Mutating a minibinder against ARH3

The target was ADP-ribosylhydrolase ARH3 from Rotaria, a member of an enzyme family that removes ADP-ribose modifications. The binding site was a broad, mostly helical surface, with hydrophobic patches interspersed with charged and polar side chains.

The target sequence: MALCLANSLVARHGFEPYDQLVRYKWWFRHGYMSSTGNCFDIGDSTRKALCEFENRQKVFAQQHRIPLEGIDYLSDKQLLADFPIYCSSDGAAGNGVLMRLAPVPLIFYRNPEIAVGFSGISGRITHGDKKAFDACRYYGALIVAIMNNLDIDKDKLLSKEFYSSEMKKWLKNDPLDSEIENIAKGSFKKEKGYDAGIRGKGYVVNSLEAALWAFWSTRTFVEGALAAVNLGDDTDTTAAIYGQLASAYYGFRKLPSEWVNCVYSRRFIDCLCKWIDYERSQLHFNN

The starting design, a 64-residue minibinder: MFFFDISPEEIKKMEKYMKKIDDDDDDESNRILERILAVIIIVVLGKFIVKLLEKNNYYIRRRR

The predicted pose of the binder on its target:
């Protein structure tokens, strides 16, 4: 799913939720951007949202007399303004939204308010709970902060002071849900980890807290990945969420070369990263 | 459909941008691309990180 999001941002030269949902549907139905050619391990909330998106596409096609074979390729902004892109019911707060998020702050970080807002919307299109929206906004804000200061100290990045003085401004007049704000103020800073109640469960609040605890409590990429896995429960998801933030912080040279060499489509990934960087460099922000 | 109704003009602009980064030896621009690469590699690995840890570490604590 994260590759689907990255490709949408590059191909559309910006943030277009309808196109994101189309590419997620292609991933789900046809294995688009899957190394195996198949969708593997889709979360229940995501699956339900994509099924709802497909139903809305059928209704929209009938209403506007659009052939179904053309529905995935719509790009007219006036036409699509009427399309209901928020395809989740209330209460969807699964952690899947955090696994795909990173491409948004990577491209938009030069305008933190826009990047944080788009990070939230990128989750909201499939997960309707405010906690999912705000988990994405805070997680995106952490990556925004790193990308705007590649030498930032980890303790500063994760500090209550930095959140309150710098990152909170990026939320505009939409404060974080109280559970997410509790995380932003340092609820994950528990030396005893699991014994103090840190859990890597499928609920987005737990997953975010667990990933931040793993990042905060360790000093290397691998050490933090191991800490995330050793929480148990939804270990692979917790490690993947940890990994997006931690790789942004530690950088490419601090990743194990053996892990880098396991990437199947490396030439494609190198090309995509060049296009992400190019698209990032071409964005203009008037403010 | 993917990637890729990129016009020849866009390809030229992207190639010029990448050459400028290489020629200028701009540490900040190269560091940005390096961070993007790090994140995208880890995103592609995704849940497979657990398998890589099992290969590299003999002690993984089990929880009930």
């Amino acid at each position: 799913m994260a590759l689907c999001l990255a490709n949408s941002l590059v191909a559309r030269h910006g943030f277009e939720p309808y196109d994101q949902l189309v590419r997620y549907k292609w991933w789900f139905r046809h294995g688009y951007m899957s190394s195996t050619g198949n969708c593997f391990d889709i979360g229940d909330s995501t699956r339900k949202a994509l099924c709802e998106f497909e139903n809305r596409q059928k209704v929209f096609a009938q209403q506007h007399r659009i052939p179904l074979e053309g529905i995935d390729y719509l790009s007219d902004k006036q036409l699509l303004a009427d399309f209901p892109i928020y395809c989740s019911s209330d209460g969807a707060a699964g952690n899947g939204v955090l696994m795909r998020l990173a491409p948004v702050p990577l491209i938009f970080y030069r305008n933190p308010e826009i990047a944080v807002g788009f990070s939230g919307i990128s989750g909201r299109i499939t997960h309707g709970d405010k906690k999912a929206f705000d988990a994405c906004r805070y997680y995106g804000a952490l990556i925004v902060a790193i990308m705007n200061n590649l030498d930032i100290d980890k303790d500063k990045l994760l500090s209550k002071e930095f959140y309150s003085s710098e990152m909170k401004k990026w939320l505009k007049n939409d404060p974080l849900d109280s559970e997410i704000e509790n995380i932003a103020k340092g609820s994950f800073k528990k030396e005893k980890g699991y014994d103090a109640g840190i859990r890597g469960k499928g609920y987005v609040v737990n997953s975010l807290e667990a990933a931040l605890w793993a990042f905060w409590s360790t000093r290397t990429f691998v050490e933090g990945a191991l800490a995330a896995v050793n929480l148990g429960d939804d270990t692979d998801t917790t490690a993947a969420i940890y990994g997006q933030l931690a790789s942004a912080y530690y950088g490419f040279r601090k990743l194990p070369s053996e892990w880098v060499n396991c990437v199947y489509s490396r030439r494609f990934i190198d090309c995509l990263c060049k296009w992400i960087d190019y698209e990032r460099s071409q964005l203009h922000f008037n403010n | 459909m993917f990637f890729f109704d990129i016009s020849p003009e866009e390809i030229k602009k992207m190639e010029k941008y990448m050459k400028k980064i290489d020629d200028d030896d701009d540490d900040e621009s190269n560091r940005i691309l390096e961070r993007i690469l790090a994140v995208i590699i880890i995103v592609v690995l995704g849940k497979f990180i657990v398998k890589l840890l099992e290969k590299n570490n003999y002690y993984i604590r089990r929880r009930r």

All the structures and outcomes described here were predicted by computation, and none was tested in an experiment.

In the starting model, the binder's opening loop and first helix lay against the target's Phe268, Trp275 and Tyr278. Its second helix, rich in isoleucine and valine, met target residues including Leu106, Phe252 and Ile276, and its third helix covered the target's Trp259. Each round applied its mutations to the best design so far.

The first round tried F3N, which seemed to leave predicted affinity where it was. The binder's Phe3 had rested against the target's Phe268, Cys271, Leu272 and Trp275. Asparagine gave up that hydrophobic patch and hydrogen bonded to the target's Ser265, perhaps offsetting the loss. The starting design was kept.

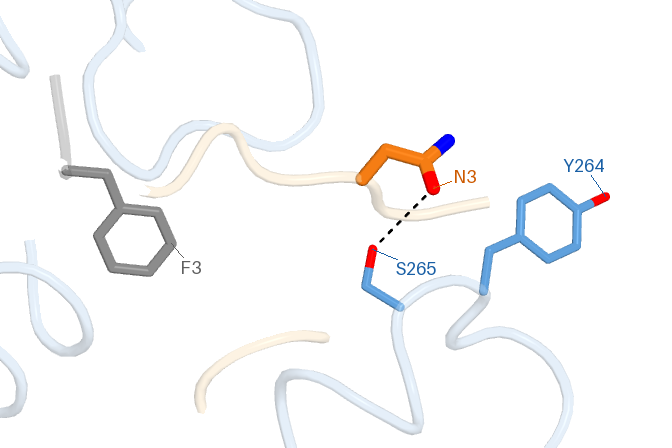
F3N near the target's Tyr264 and Ser265, with the old binder laid onto the new pose, the old side chain in gray, the new one in orange and target residues in blue. Here and below, any dashes link polar atoms that lie close in one sampled model; the text follows the consensus of the predictions, so the two can differ.

Making G46W and N56Q together appeared to do nothing for modelled binding. The binder's Gly46, just before its third helix, had only grazed the target's Ala240, whereas tryptophan lay against Met99, Asp236 and Ala240. However, the binder's Lys47 stopped packing against the target's Met99 and Asp236, so the ring may just have taken over its neighbor's job. Gln56 in the binder lost the asparagine's faint contact with the target's Trp259. Neither mutation was retained.

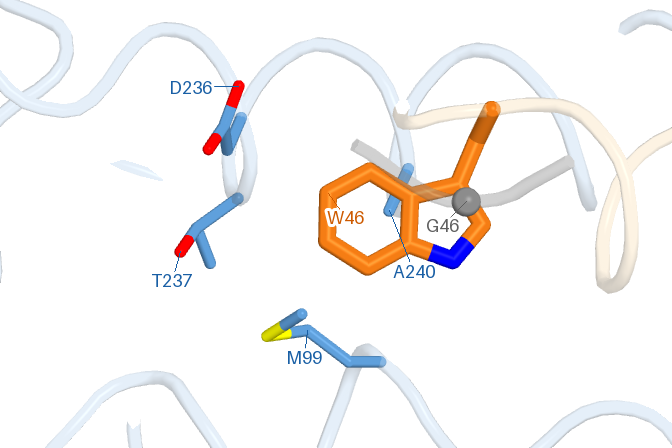
G46W among the target's Met99, Asp236, Thr237 and Ala240.

Given F2Y, the binder was expected to bind much as before. Its Phe2 had touched the target's Asn7 and Phe268, while the more polar tyrosine found no stable partner. The binder's Phe4 picked up the target's Ala11, suggesting a loop able to rearrange at little cost. The mutation was set aside.

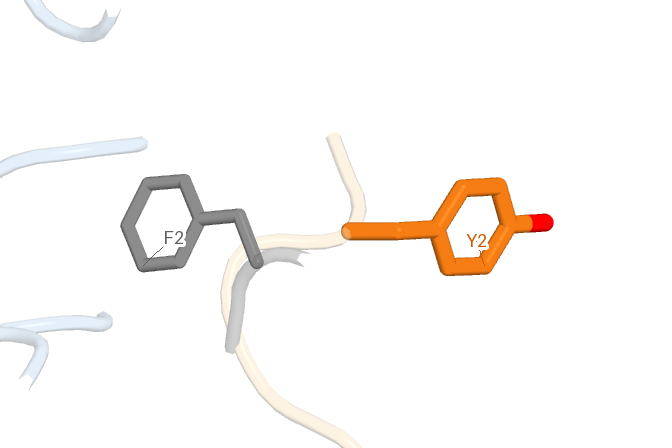
F2Y with the old binder laid onto the new pose and no target residue near enough to draw.

The variant carrying Y17W and E34L was predicted to bind about as well. In the binder's first helix, Tyr17 had hydrogen bonded to the target's Asp277 and Arg280, but tryptophan, lacking the hydroxyl, only brushed the target's Lys274. In the second helix, Leu34 stayed against the target's Phe252 but could not keep glutamate's salt bridge to Arg253. The contacts did not explain why these losses cost so little. The starting design stayed.

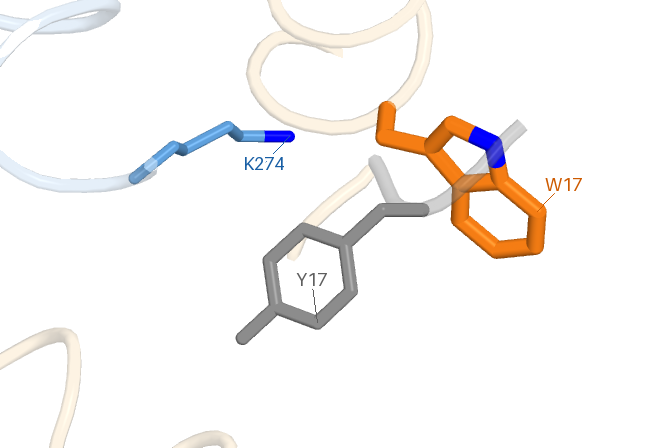
Y17W beside the target's Lys274, with the old binder laid onto the new pose.

It seemed that M14G also left computed affinity about level. The binder's Met14, in the first helix, had leaned on the target's Trp275 and Tyr278, and glycine kept only a glancing contact with Trp275. A new salt bridge from the binder's Asp22 to the target's Lys274 may have compensated. The mutation was not carried forward.

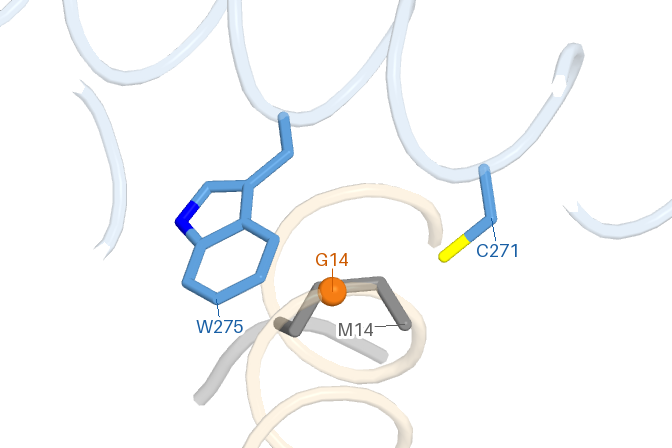
M14G near the target's Cys271 and Trp275, with the old binder laid onto the new pose.

The M1V change made no evident difference to predicted binding. At the binder's tip, methionine's contact with the target's Trp26 gave way to a backbone hydrogen bond to the target's Tyr32, plausibly an even trade. Methionine was retained.

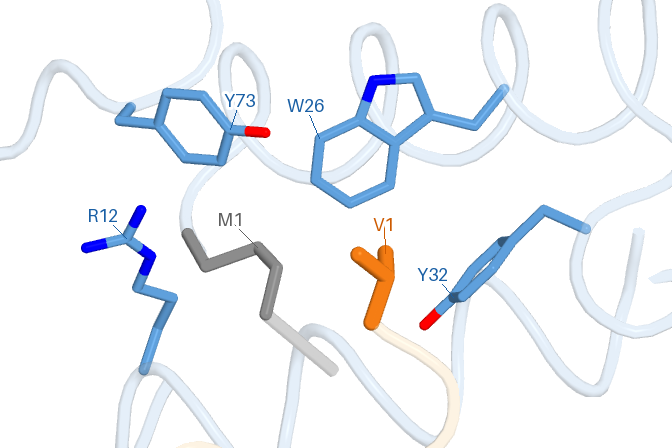
M1V with the target's Arg12, Trp26, Tyr32 and Tyr73.

When given V39H and N57I, the binder was predicted to bind worse. Its Val39, in the second helix, had nestled against the target's Leu106, Ser247 and Ala248. Histidine instead met the target's Ala102, Leu106 and Gln244, and a larger, polar ring may have suited this close packing poorly. Binder position 57 had no lasting target contact before or after, making histidine the likelier cause, though neither mutation was tried alone. Both were dropped.

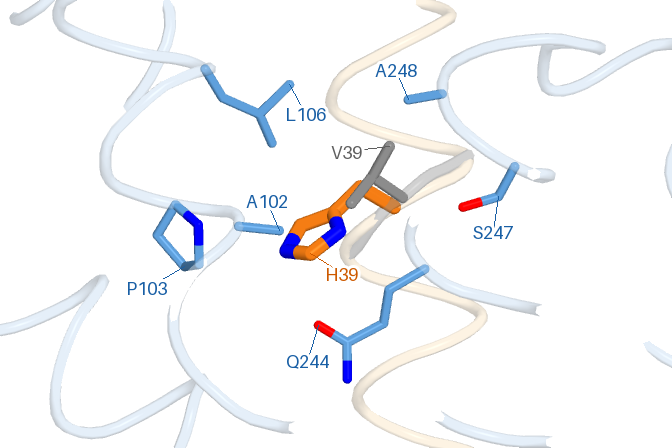
V39H among the target's Ala102, Leu106, Gln244, Ser247 and Ala248.

The I42L variant bound about as well in the model. Leucine, in the second helix, kept isoleucine's contacts with the target's Phe221, Gly243, Ser247 and Leu255 and added Gln244. This spot apparently accepted either shape of an equally sized hydrophobic side chain. The starting sequence remained the best design so far.

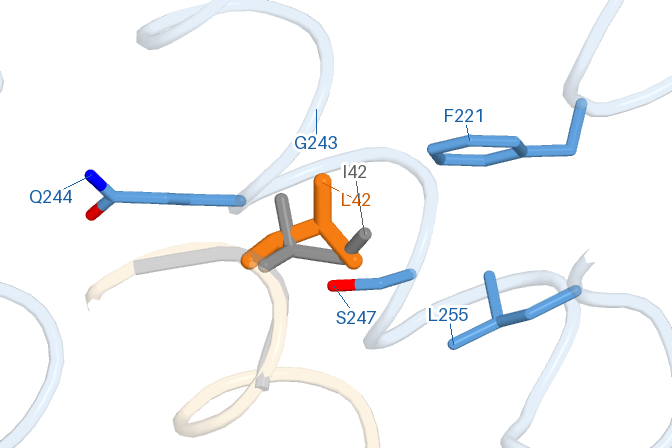
I42L among the target's Phe221, Gly243, Gln244, Ser247 and Leu255.

It appeared that M18H left predicted affinity higher. Both methionine and histidine at this first-helix position lay against the target's Lys274. Meanwhile, the binder's Tyr17 lost its hydrogen bond to the target's Asp277, and its Val39 lost touch with the target's Ser247, so the contacts offered no clear reason for the gain. The M18H variant became the best design so far.

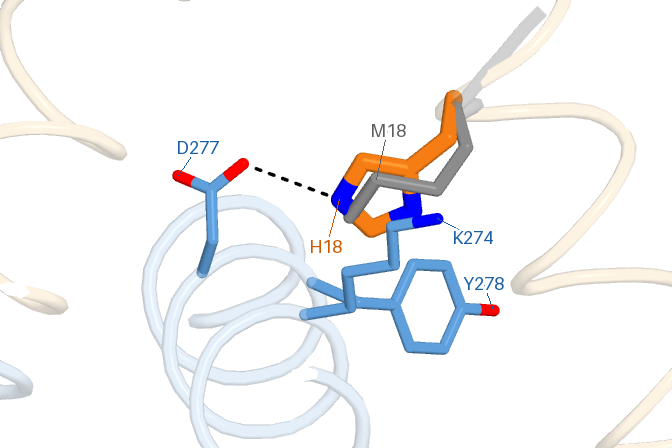
M18H beside the target's Lys274, Asp277 and Tyr278.

Combining I36R and V43L, both in the second helix, seemed to hurt modelled binding. The binder's Ile36 had fitted against the target's Cys273, Ile276 and Asp277. Arginine kept those partners, formed a salt bridge with Asp277 and hydrogen bonded to the backbone of the target's Leu106, but brought its positive charge close to the target's Arg280. The binder's Leu43 added the target's Ala102 and Pro103 to valine's partners, Ala2 and Gln244, while the binder's Ile32 and Leu33 lost some packing. Charge repulsion, or crowding by either larger side chain, may have outweighed the new contacts. The pair was discarded.

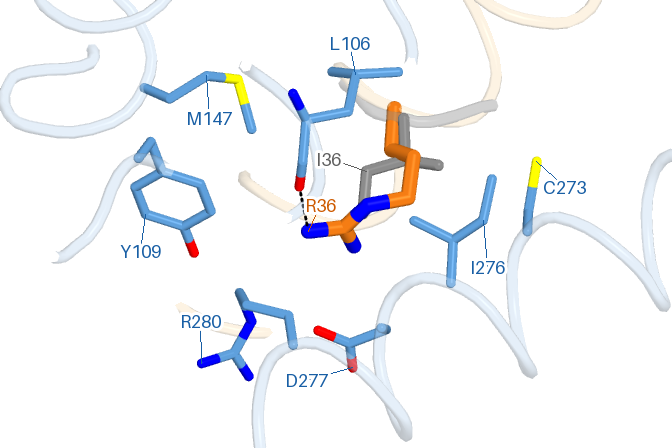
I36R among the target's Leu106, Cys273, Ile276, Asp277 and Arg280.

With E34D and Y59K, the binder was expected to bind no differently. In the best design so far, Glu34 only skimmed the target's Phe252 and Arg253. The shorter aspartate settled against Phe252 and hydrogen bonded to its backbone. Binder position 59 stayed at the fringe of the target's Leu226 and Asn230 as either tyrosine or lysine. Both positions may have been too peripheral to matter much, and neither mutation was kept.

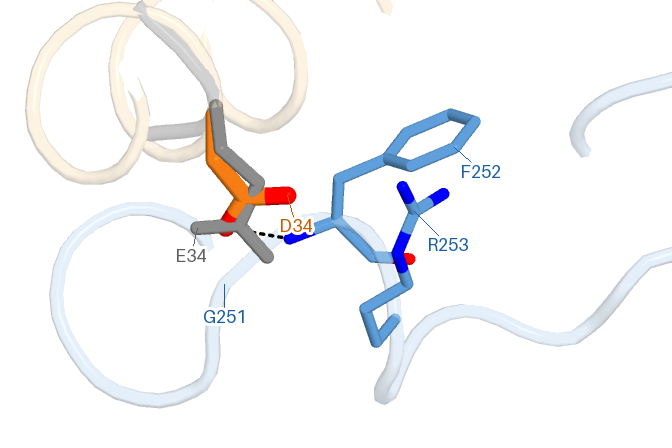
E34D beside the target's Gly251, Phe252 and Arg253.

The variant with F4S and V50Q was computed to bind about equally well. Binder position 4 made no persistent target contact in either form. In the third helix, Gln50 preserved valine's contacts with the target's Val229 and Asp236 and added hydrogen bonds to Thr235 and the Asp236 backbone. Those bonds may only have repaid the cost of taking an amide out of water. The pair was not adopted.

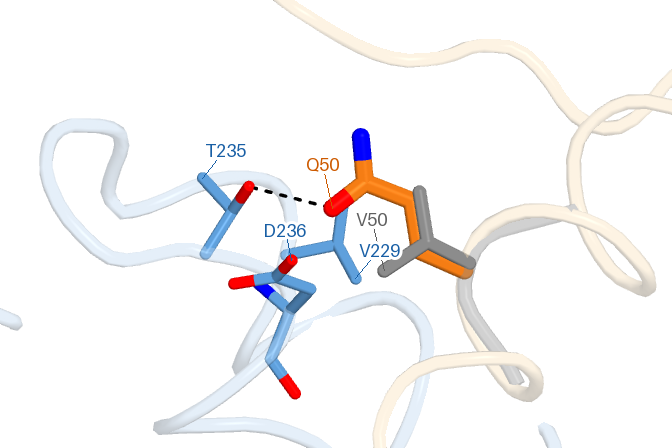
V50Q with the target's Val229, Thr235 and Asp236.

F3W seemed to leave predicted affinity essentially unchanged. In the best design so far, Phe3 rested on the target's Phe268, and the larger tryptophan also reached Cys271 and Trp275. Since asparagine had been tolerated here too, the extent of packing at this position probably mattered little. Phenylalanine stayed.

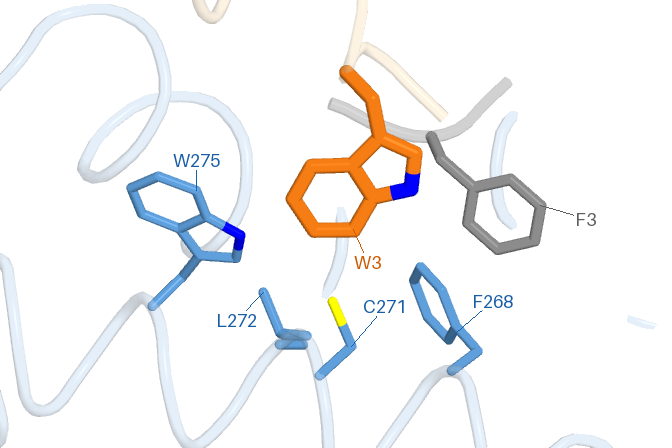
F3W near the target's Phe268, Cys271, Leu272 and Trp275, with the old binder laid onto the new pose.

The paired I6Q and E10R changes appeared to help predicted binding. In the binder's opening loop, Gln6 lay against the target's Trp275 as isoleucine had. In the first helix, Arg10 hydrogen bonded to the target's His13 as glutamate had, but also packed against it and formed a salt bridge with the target's Glu279. The loop's backbone gained hydrogen bonds to the target's Asn7, Arg23 and Tyr32. Replacing a negative charge with a positive one near Glu279 was a plausible contributor, but the round could not separate the mutations. Both joined M18H in the best design so far.

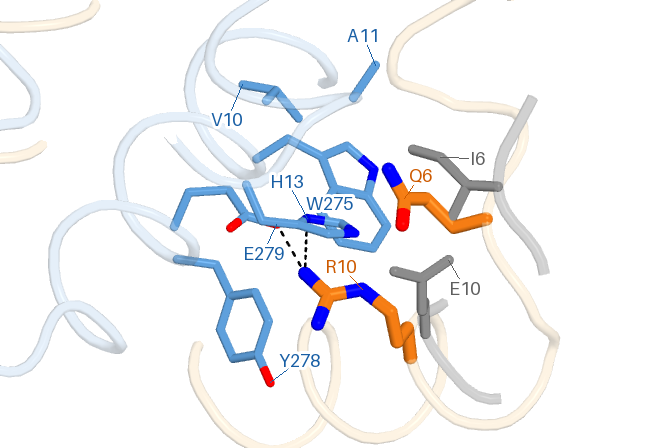
E10R and I6Q with the target's Val10, Ala11, His13, Trp275, Tyr278 and Glu279.

Given R61L, the binder was predicted to hold the target about as tightly. Arg61, in the binder's tail, had touched the target's Asn230 and hydrogen bonded to it through the binder's backbone. Leucine lost the packing but kept the bond, which presumably did not depend on the side chain. Arginine was retained.

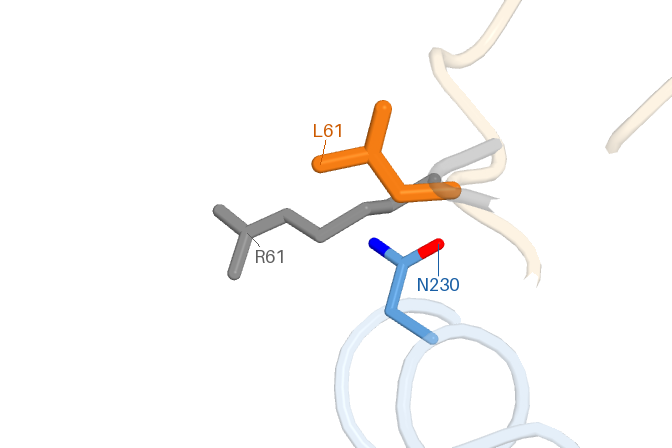
R61L beside the target's Asn230.

The best design overall carried I6Q, E10R and M18H. It was predicted to bind better than the starting design, and its interface was modelled with confidence.

Its sequence: MFFFDQSPERIKKMEKYHKKIDDDDDDESNRILERILAVIIIVVLGKFIVKLLEKNNYYIRRRR

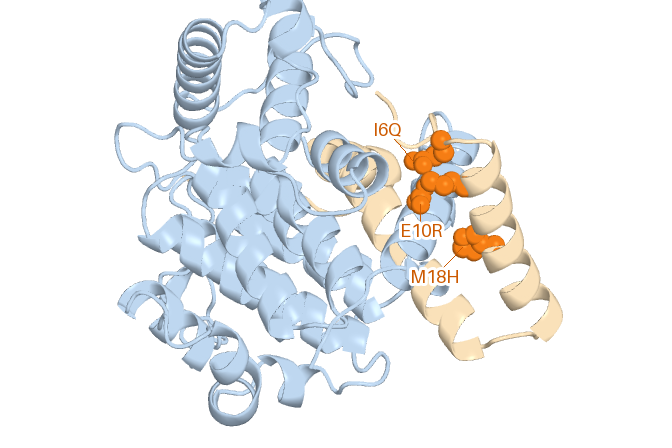
The final complex, with the target in pale blue, the binder in pale orange and the side chains changed by I6Q, E10R and M18H as orange spheres.

For this target, the predictions favored a hydrophobic core on the binder's second helix. The binder's Ile36 and Ile40 met the target's Cys273 and Ile276, its Val39 met the target's Leu106 and Ala248, and either isoleucine or leucine at binder position 42 met the target's Phe221. The binder's Leu45, Ile49, Leu52 and Leu53 extended this aliphatic surface around the target's Trp259, while its Arg31 and Lys47 paired with the target's Asp151 and Asp41, although these supporting positions were never varied.

Along the binder's first helix, the predictions favored histidine at position 18, which in the final model hydrogen bonded to the backbone of the target's Lys274. They also favored arginine at position 10, near the target's His13 and Glu279, together with glutamine at binder position 6. The binder's first few residues and the tested tail positions 59 and 61 were forgiving, and extra contacts alone were no guarantee of a gain. What the predictions discouraged, on the evidence of paired mutations, was putting bulkier polar or charged side chains into the binder's core at positions 36 and 39, including a positive charge beside the target's Arg280.